# Shaping a minibinder for an Acinetobacter DsrH-like protein

The target is a DsrH-like protein from Acinetobacter. The binding site is a largely hydrophobic helix face near its C-terminus, together with neighboring strands and loops.

Target sequence: MNRTLYLVQCCSSSTQNILAKLKQIYSDHDHVVFLGESVATLNQADLAPFSQRYCLETEQVLLNPDLVSTLTLLNYAQFADLVLQFERCISLK

Starting binder, 85 residues: SEALYRELRERVKAVYAVLKAQGHVDEAIALARMYAFVDREGEELGGPYKYHDSNGESYSFRFVFDLIDRLAEEHPEAKEALARL

Co-folded model of the target and the binder:
Amino acid sequence: MNRTLYLVQCCSSSTQNILAKLKQIYSDHDHVVFLGESVATLNQADLAPFSQRYCLETEQVLLNPDLVSTLTLLNYAQFADLVLQFERCISLK
Amino acid sequence: SEALYRELRERVKAVYAVLKAQGHVDEAIALARMYAFVDREGEELGGPYKYHDSNGESYSFRFVFDLIDRLAEEHPEAKEALARL
Repeated sequence: MNRTLYLVQCCSSSTQNILAKLKQIYSDHDHVVFLGESVATLNQADLAPFSQRYCLETEQVLLNPDLVSTLTLLNYAQFADLVLQFERCISLK
Repeated sequence: SEALYRELRERVKAVYAVLKAQGHVDEAIALARMYAFVDREGEELGGPYKYHDSNGESYSFRFVFDLIDRLAEEHPEAKEALARL
């Protein structure tokens, strides 16, 4: 079974549309990292479909404080290691 | 293509492991990051969503292969690891 790492890199105006599409293909073995402008627009309902979810520590300031405990924060070294654990990485932008 | 992506991934894994073990952490992270954002056409989400207004990083296959070659020229242990693939 192939697992996919999704990298959500879209602008804030596209985030809702991208997440709707991701929800259709995301499986419990997949992981998702939220990056850049997409981080700033997230709420709990946006995250609920995605059981394995991450944000970079350097972008934590963009994240709604109530969400910090609901996802895993990564430094850049941890991000690099995560990326290389997957057979595929797909950037959604 | 899928075969090209698998080749790229195996090369990235090999060089990343060596750079990390040799203490070249910033270069290892940069390689992994650029690989993560390599531009893949025909992915599963339907339609060309990569054509949305995006501010995200994107790198061609050629760019990441060229980076691997440059790292191999700069780091003998990386060159040796690639030769074993």

The binder's first two helices lie against the target's Tyr76 to Cys89 stretch, while its second strand reaches target Lys93. All structures and binding effects here are computed estimates, untested by experiment. Each step edits the binder's parent sequence, meaning the best design so far.

## The central helix and the rim

Does the binder attach better after Glu44 to Leu and His52 to Phe?

No, it is predicted to attach less well, and the edits are dropped. His52, in the first strand, grazes target Ser14 and Lys93, whereas Phe rests against target Leu92. Loop position 44 has no lasting contact either way. Binder Arg40 also moves away from the like-charged target Arg88, so the contacts do not explain the decline.

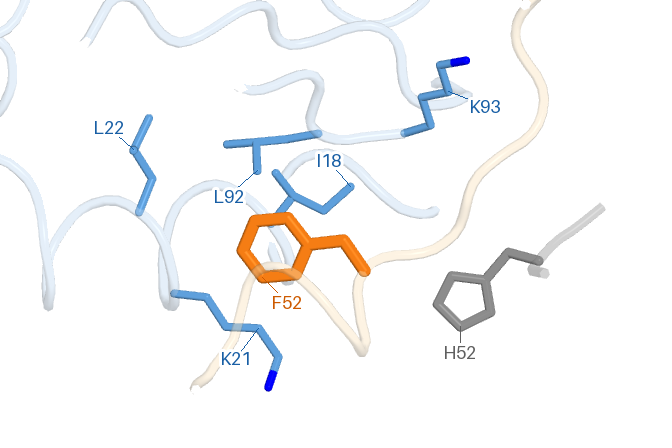
His52 to Phe, with the old binder overlaid on the new pose, the old side chain gray, the new one orange, and target residues including Leu92 and Lys93 blue. Throughout, dashed lines are the polar contacts of just the one model drawn; the text counts only contacts that most of the models share.

Should I worry that Ala32 to Val and Asp53 to Ser might harm binding?

No, they are predicted to enhance it, and both enter the parent sequence. In helix 2, Ala32 touches target Ala80 and Leu84; the larger Val also reaches Val83, plausibly filling this hydrophobic patch better. Loop residue 53 gives up a faint contact with target Cys11. Elsewhere, binder Ala36 gains target Phe79, binder Leu45 loses target Ile25 and Leu92, and binder Arg40 leaves target Arg88. Neither edit can be credited alone.

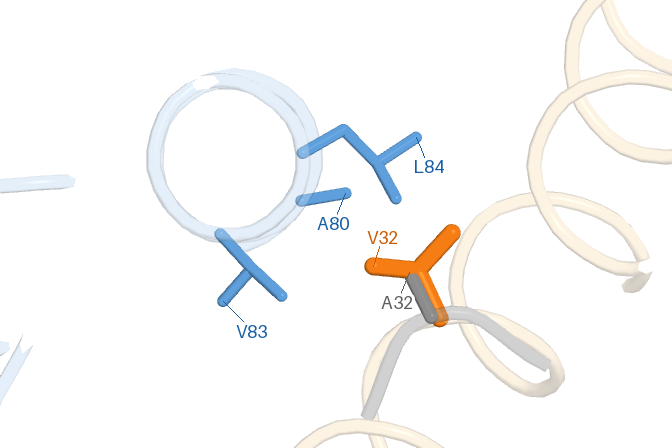
Ala32 to Val beside target Ala80, Val83 and Leu84.

How would you describe the impact of Arg9 to Tyr and Val32 to Trp?

Strongly negative, by prediction, so the parent sequence stays. Arg9, in helix 1, hydrogen-bonds to the backbone of target Leu84 and Phe86 and leans on Glu87. The variant cannot be placed reliably on the target. Tyr probably cannot reproduce those bonds, and Trp may be too bulky for the patch that Val32 occupies.

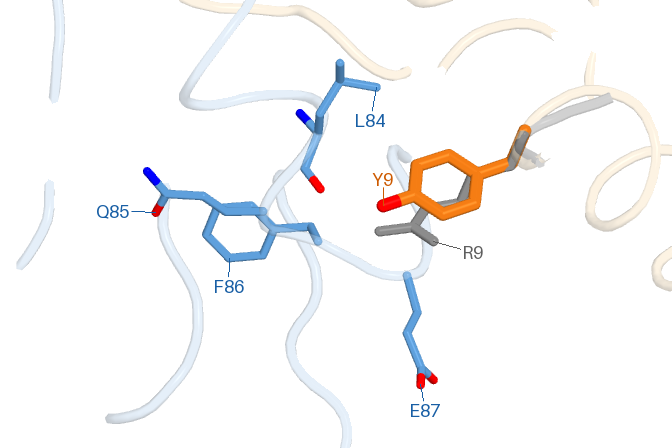
Arg9 to Tyr, overlaid on the earlier pose, with target Leu84, Gln85, Phe86 and Glu87.

Do Ile29 to Val and Gly56 to Val give a firmer hold?

No, the modeled hold is about as before, and neither is kept. In helix 2, Val29 retains Ile's contacts with target Tyr76 and Ala77 and adds Ala80. Loop residue 56 goes from skimming target Gln9 to lying against Gln9 and Lys93. Extra contacts evidently need not improve a design.

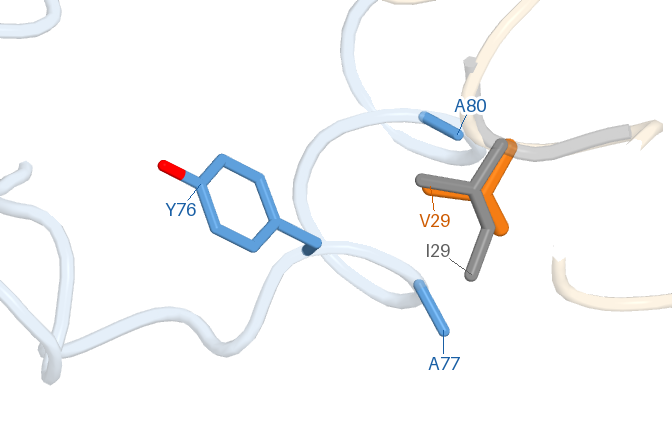
Ile29 to Val with target Tyr76, Ala77 and Ala80.

Is there reason to worry about Lys13 to Val and Tyr35 to Val?

Yes, binding is predicted to worsen greatly, and both are discarded. Tyr35, in helix 2, covers target Val83 and Leu84, while Lys13, in helix 1, only brushes Leu84. No dependable complex emerges for the variant. Val may be too short to replace the ring, and its branched side chain could unsettle either helix.

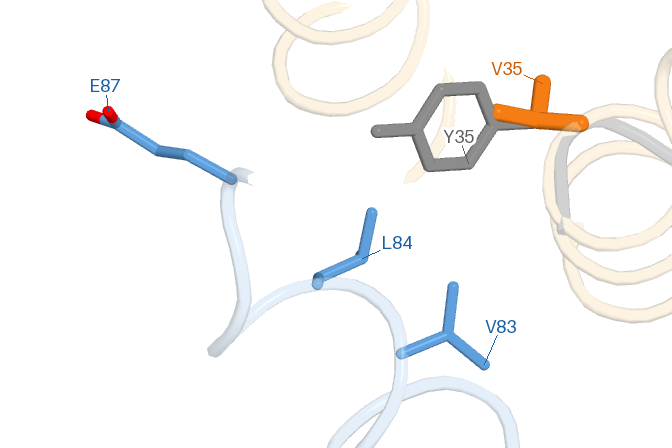
Tyr35 to Val near target Val83, Leu84 and Glu87.

## Helix 2 and the target's strands

What impact do Phe37 to Leu and Phe61 to Tyr have?

A positive one, according to the prediction, and both join the parent sequence. Phe37, in helix 2, sits against target Leu7, Gln9, Leu35 and Phe79, whereas Leu only just reaches Leu7 and Gln9. Position 61, in helix 3, has no stable target contact before or after. Binder Arg33 gains target Phe79, and binder Arg40 returns near target Arg88. These mixed changes leave the gain unexplained.

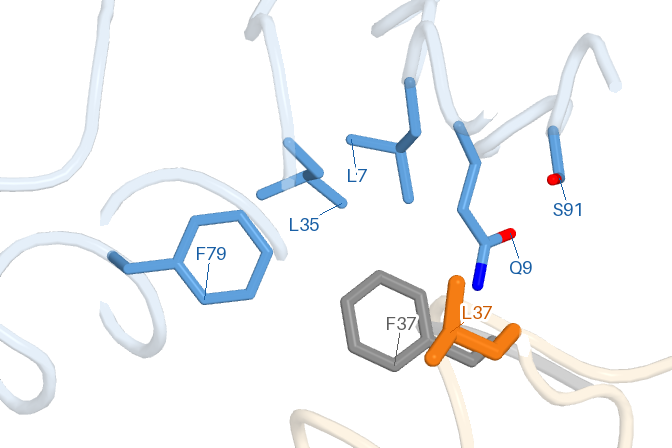
Phe37 to Leu among target Leu7, Gln9, Leu35 and Phe79.

Does attachment improve with Ile29 to Val and Leu37 to Glu?

No, it is expected to weaken, and the parent sequence stands. Val29 keeps target Tyr76 but loses Ala77. Glu37 forms a hydrogen bond with target Gln9 and a salt bridge with Lys93, while binder Glu57 loses its backbone bond to Gln9. Placing a charge beside hydrophobic residues may cost more than the new bonds repay, though Val29 could contribute too.

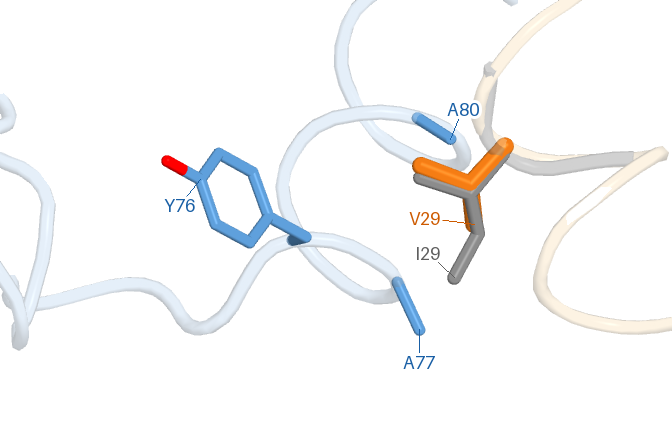
Ile29 to Val facing target Tyr76, Ala77 and Ala80.

Could Leu37 to Phe and Gly42 to Ala spoil binding?

They seem to leave predicted binding alone, and are not adopted. Phe37 recovers target Leu7, Gln9, Leu35 and Phe79, while binder Arg33 loses Phe79, so one contact may be traded for another. Loop position 42 makes no persistent contact as Gly or Ala. This cautions against attributing the earlier gain to Leu37 alone.

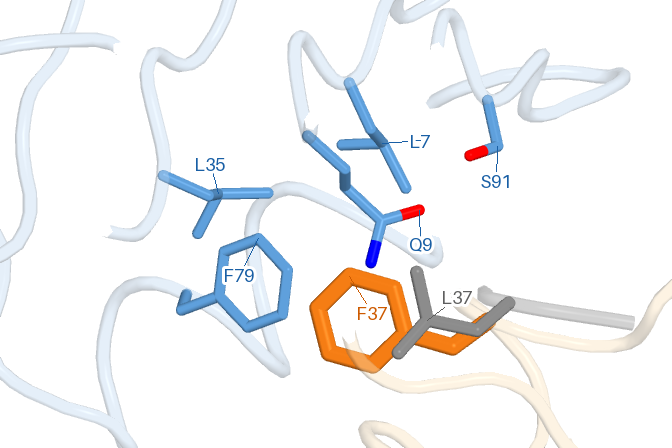
Leu37 to Phe among target Leu7, Gln9, Leu35 and Phe79.

## Helix 1 and the loop facing target Arg88

How do Tyr5 to Ile and Tyr16 to Met affect binding?

Very negatively, the prediction suggests, and neither is retained. Both tyrosines lie in helix 1. Tyr5 rests on target Arg88 and hydrogen-bonds to the Cys89 backbone; Tyr16 covers target Ala80 and Leu84 and hydrogen-bonds to Asp81. The variant finds no convincing position, perhaps because Ile and Met supply neither a ring nor a hydroxyl.

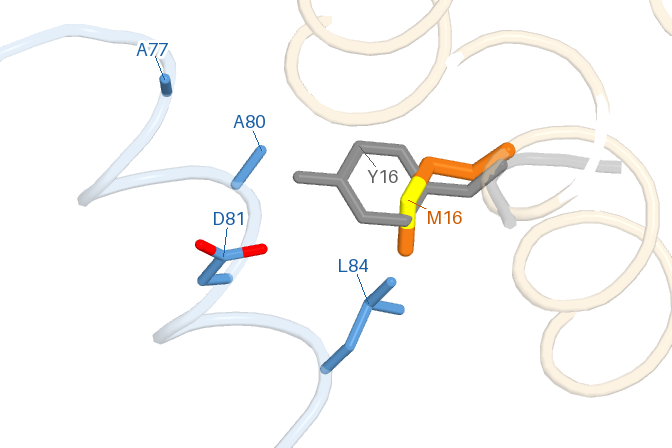
Tyr16 to Met, overlaid on the earlier pose, with target Ala77, Ala80, Asp81 and Leu84.

Should Arg40 to Pro and Arg70 to Glu concern me?

Yes, computed binding falls sharply, and the edits are set aside. Loop residue Arg40 lies against target Arg88 despite their like charges, while Arg70, in helix 3, has no regular target partner. The variant's placement is uncertain. Pro may distort the loop, or the charge reversal may disturb the binder's own fold.

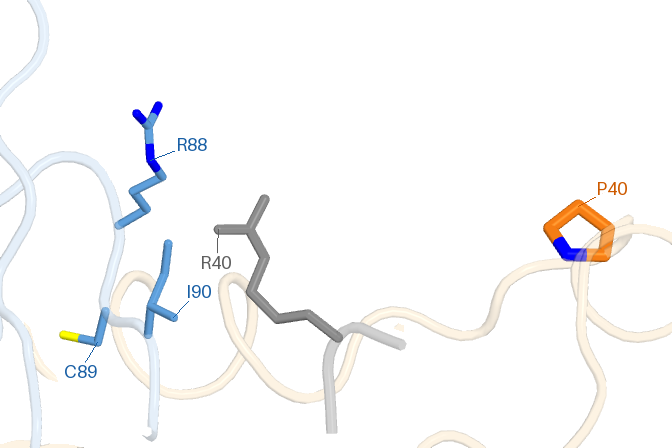
Arg40 to Pro, overlaid on the earlier pose, with target Arg88, Cys89 and Ile90.

Is the target held better after Arg33 to Ile and Arg40 to Val?

No, predicted binding is much the same, so the parent sequence remains. Ile33 meets target Tyr76 and Phe79 as Arg does, suggesting that this helix 2 position works through its carbon chain more than its charge. Val40 only grazes target Cys89, giving up both the packing and the likely repulsion with Arg88. Binder Asn55 also loses target Lys93.

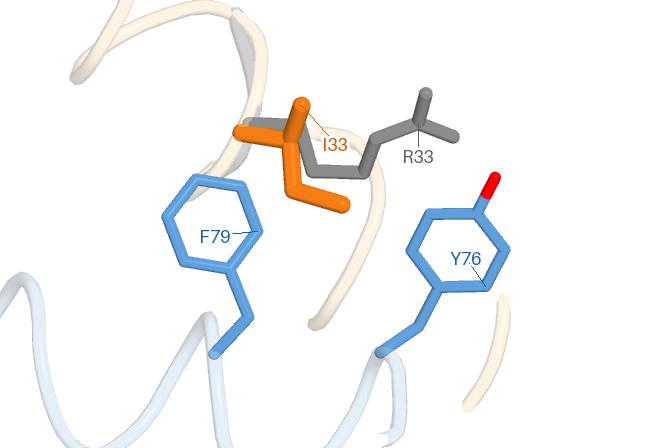
Arg33 to Ile beside target Tyr76 and Phe79.

## Helix 1 and the turn between the binder's strands

What is the effect of Tyr5 to Gln and Asn55 to Trp?

Most likely a large loss in modeled binding, and both are dropped. Gln5 loses Tyr's hold on target Arg88 and Cys89, and loop residue 55 shifts from target Lys93 to Cys10 and Cys11. Binder Tyr35 also loses target Leu84. Binder Arg40 picks up a hydrogen bond to the target's Cys89 backbone, apparently without making up the difference.

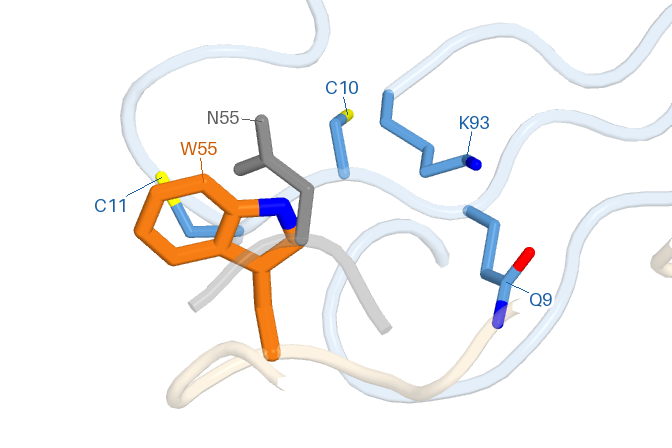
Asn55 to Trp with target Gln9, Cys10, Cys11 and Lys93.

Might Tyr5 to Glu and Asn55 to Leu damage binding?

Yes, it is predicted to become far weaker, and neither carries forward. Glu5 holds no stable contact, despite the opposite charge of target Arg88. Leu55 exchanges target Lys93 for target Glu37. Binder Tyr35 again loses target Leu84, and binder Glu57 its bond to target Gln9. The pattern points toward Tyr5, although losing Asn55 may matter as well.

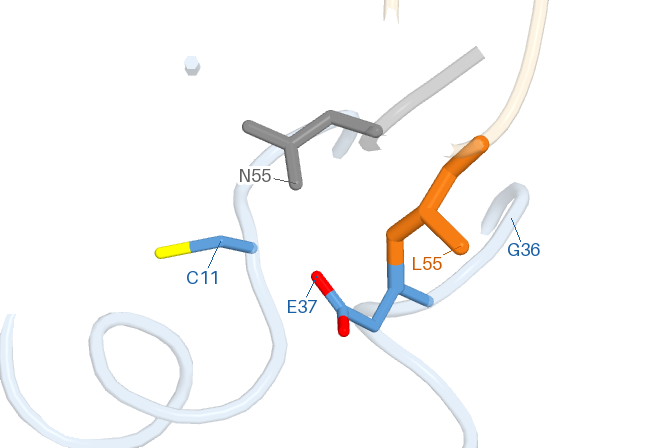
Asn55 to Leu, with the old binder overlaid on the new pose, near target Cys11, Gly36 and Glu37.

Does the binder attach more firmly with Arg9 to Gly and Lys13 to Ser?

No, it is expected to attach far less well, and the edits are discarded. No reliable bound arrangement appears. Gly has no side chain to replace Arg9's bonds to the target backbone at Leu84 and Phe86, and it may loosen helix 1. Lys13 only skims target Leu84, but its replacement could share the blame.

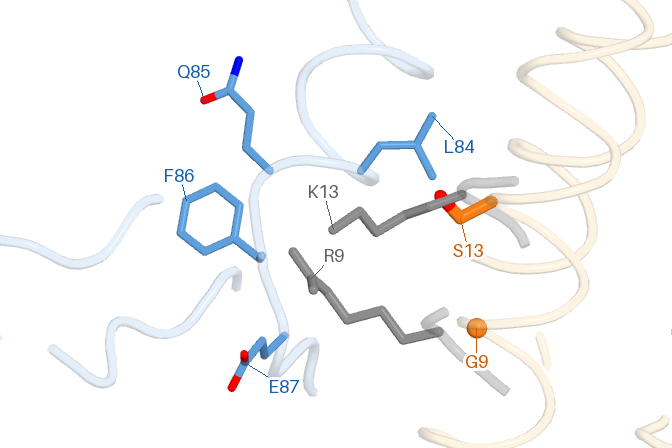
Arg9 to Gly and Lys13 to Ser with target Leu84, Gln85, Phe86 and Glu87.

## Helix 2 and its surroundings

How would you rate the impact of Ala30 to Arg and Ser54 to Ala?

Negligible, as modeled, so the parent sequence is unchanged. Position 30, in helix 2, has no consistent target contact with either side chain. Loop residue 54 swaps a glancing contact with target Cys11 for one with target Glu37. Both positions appear peripheral.

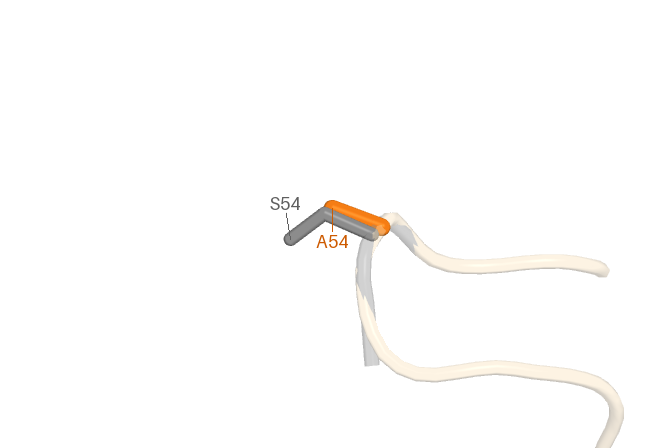
Ser54 to Ala, with no target residue close enough to be drawn.

Are Val32 to Met and Glu57 to His cause for concern?

Yes, predicted binding is much worse, and neither is kept. Val32 nestles against target Ala80, Val83 and Leu84, while Glu57, in the second strand, bonds through its backbone to target Gln9. The variant has no trustworthy placement. Like Trp, Met may overfill position 32, though neither is tried alone.

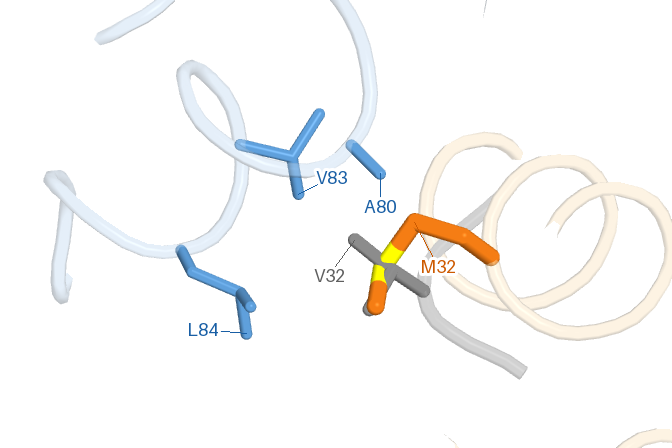
Val32 to Met beside target Ala80, Val83 and Leu84.

Do Lys20 to Tyr and Leu37 to Gly improve attachment?

No, computed attachment is far poorer, and the parent sequence stays. In helix 1, Lys20's salt bridge with target Asp81 gives way to Tyr resting on target Ala77. Gly37 leaves target Leu7 and Gln9 for a faint touch on Lys93. Binder Tyr5 loses target Arg88, and binder Glu57 its bond to Gln9. The missing charge pair and a more flexible helix 2 are both plausible causes.

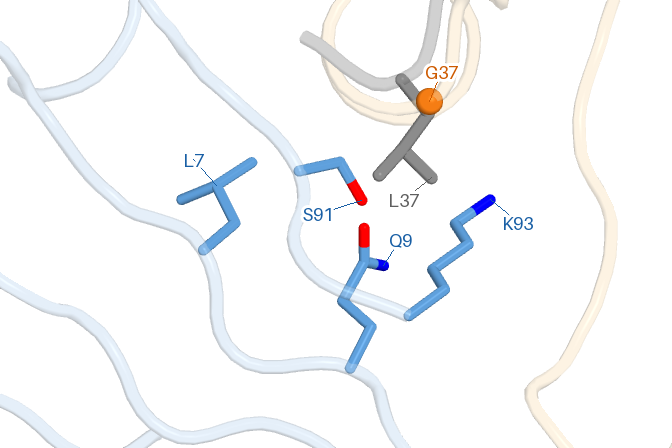
Leu37 to Gly with target Leu7, Gln9, Ser91 and Lys93.

## The whole interface

The best design carries Ala32 to Val, Phe37 to Leu, Asp53 to Ser and Phe61 to Tyr, and is predicted to bind far better than the start, with a confidently modeled interface.

Final sequence: SEALYRELRERVKAVYAVLKAQGHVDEAIALVRMYALVDREGEELGGPYKYHSSNGESYSYRFVFDLIDRLAEEHPEAKEALARL

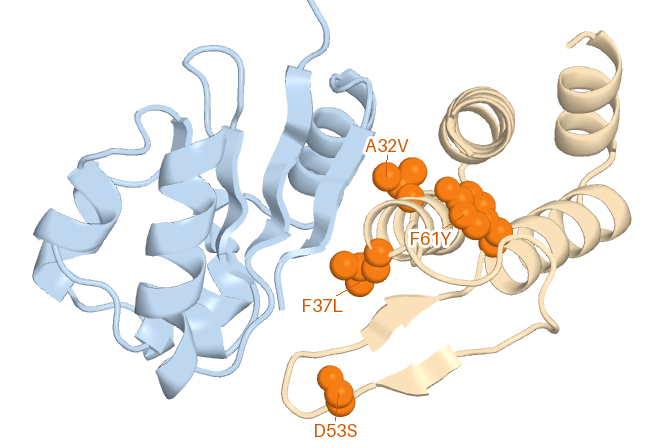
The final complex, with the target pale blue, the binder pale orange, and side chains that differ from the start as orange spheres.

The predictions favor hydrophobic cover for target Ala80, Val83 and Leu84, supplied by a compact Val at binder position 32 and the rings of Tyr16 and Tyr35. Beside it, binder positions 29 and 33 offer carbon chains to target Tyr76, Ala77 and Phe79, with some latitude in side chain. Binder position 37 accommodates Leu or Phe.

Around this core, they favor retaining specific polar partners: Tyr5 and Arg9 for the target's backbone, and Tyr16 and Lys20 for target Asp81. Binder Asn55, Glu57 and Ser58 complete the rim at target Gln9 and Lys93.

Because the edits come in pairs, the warnings for individual positions are inferences. The predictions argue against replacing binder Tyr5, Arg9, Tyr16, Lys20 or Tyr35, and against long or bulky side chains at 32, Glu or Gly at 37, and Pro at 40.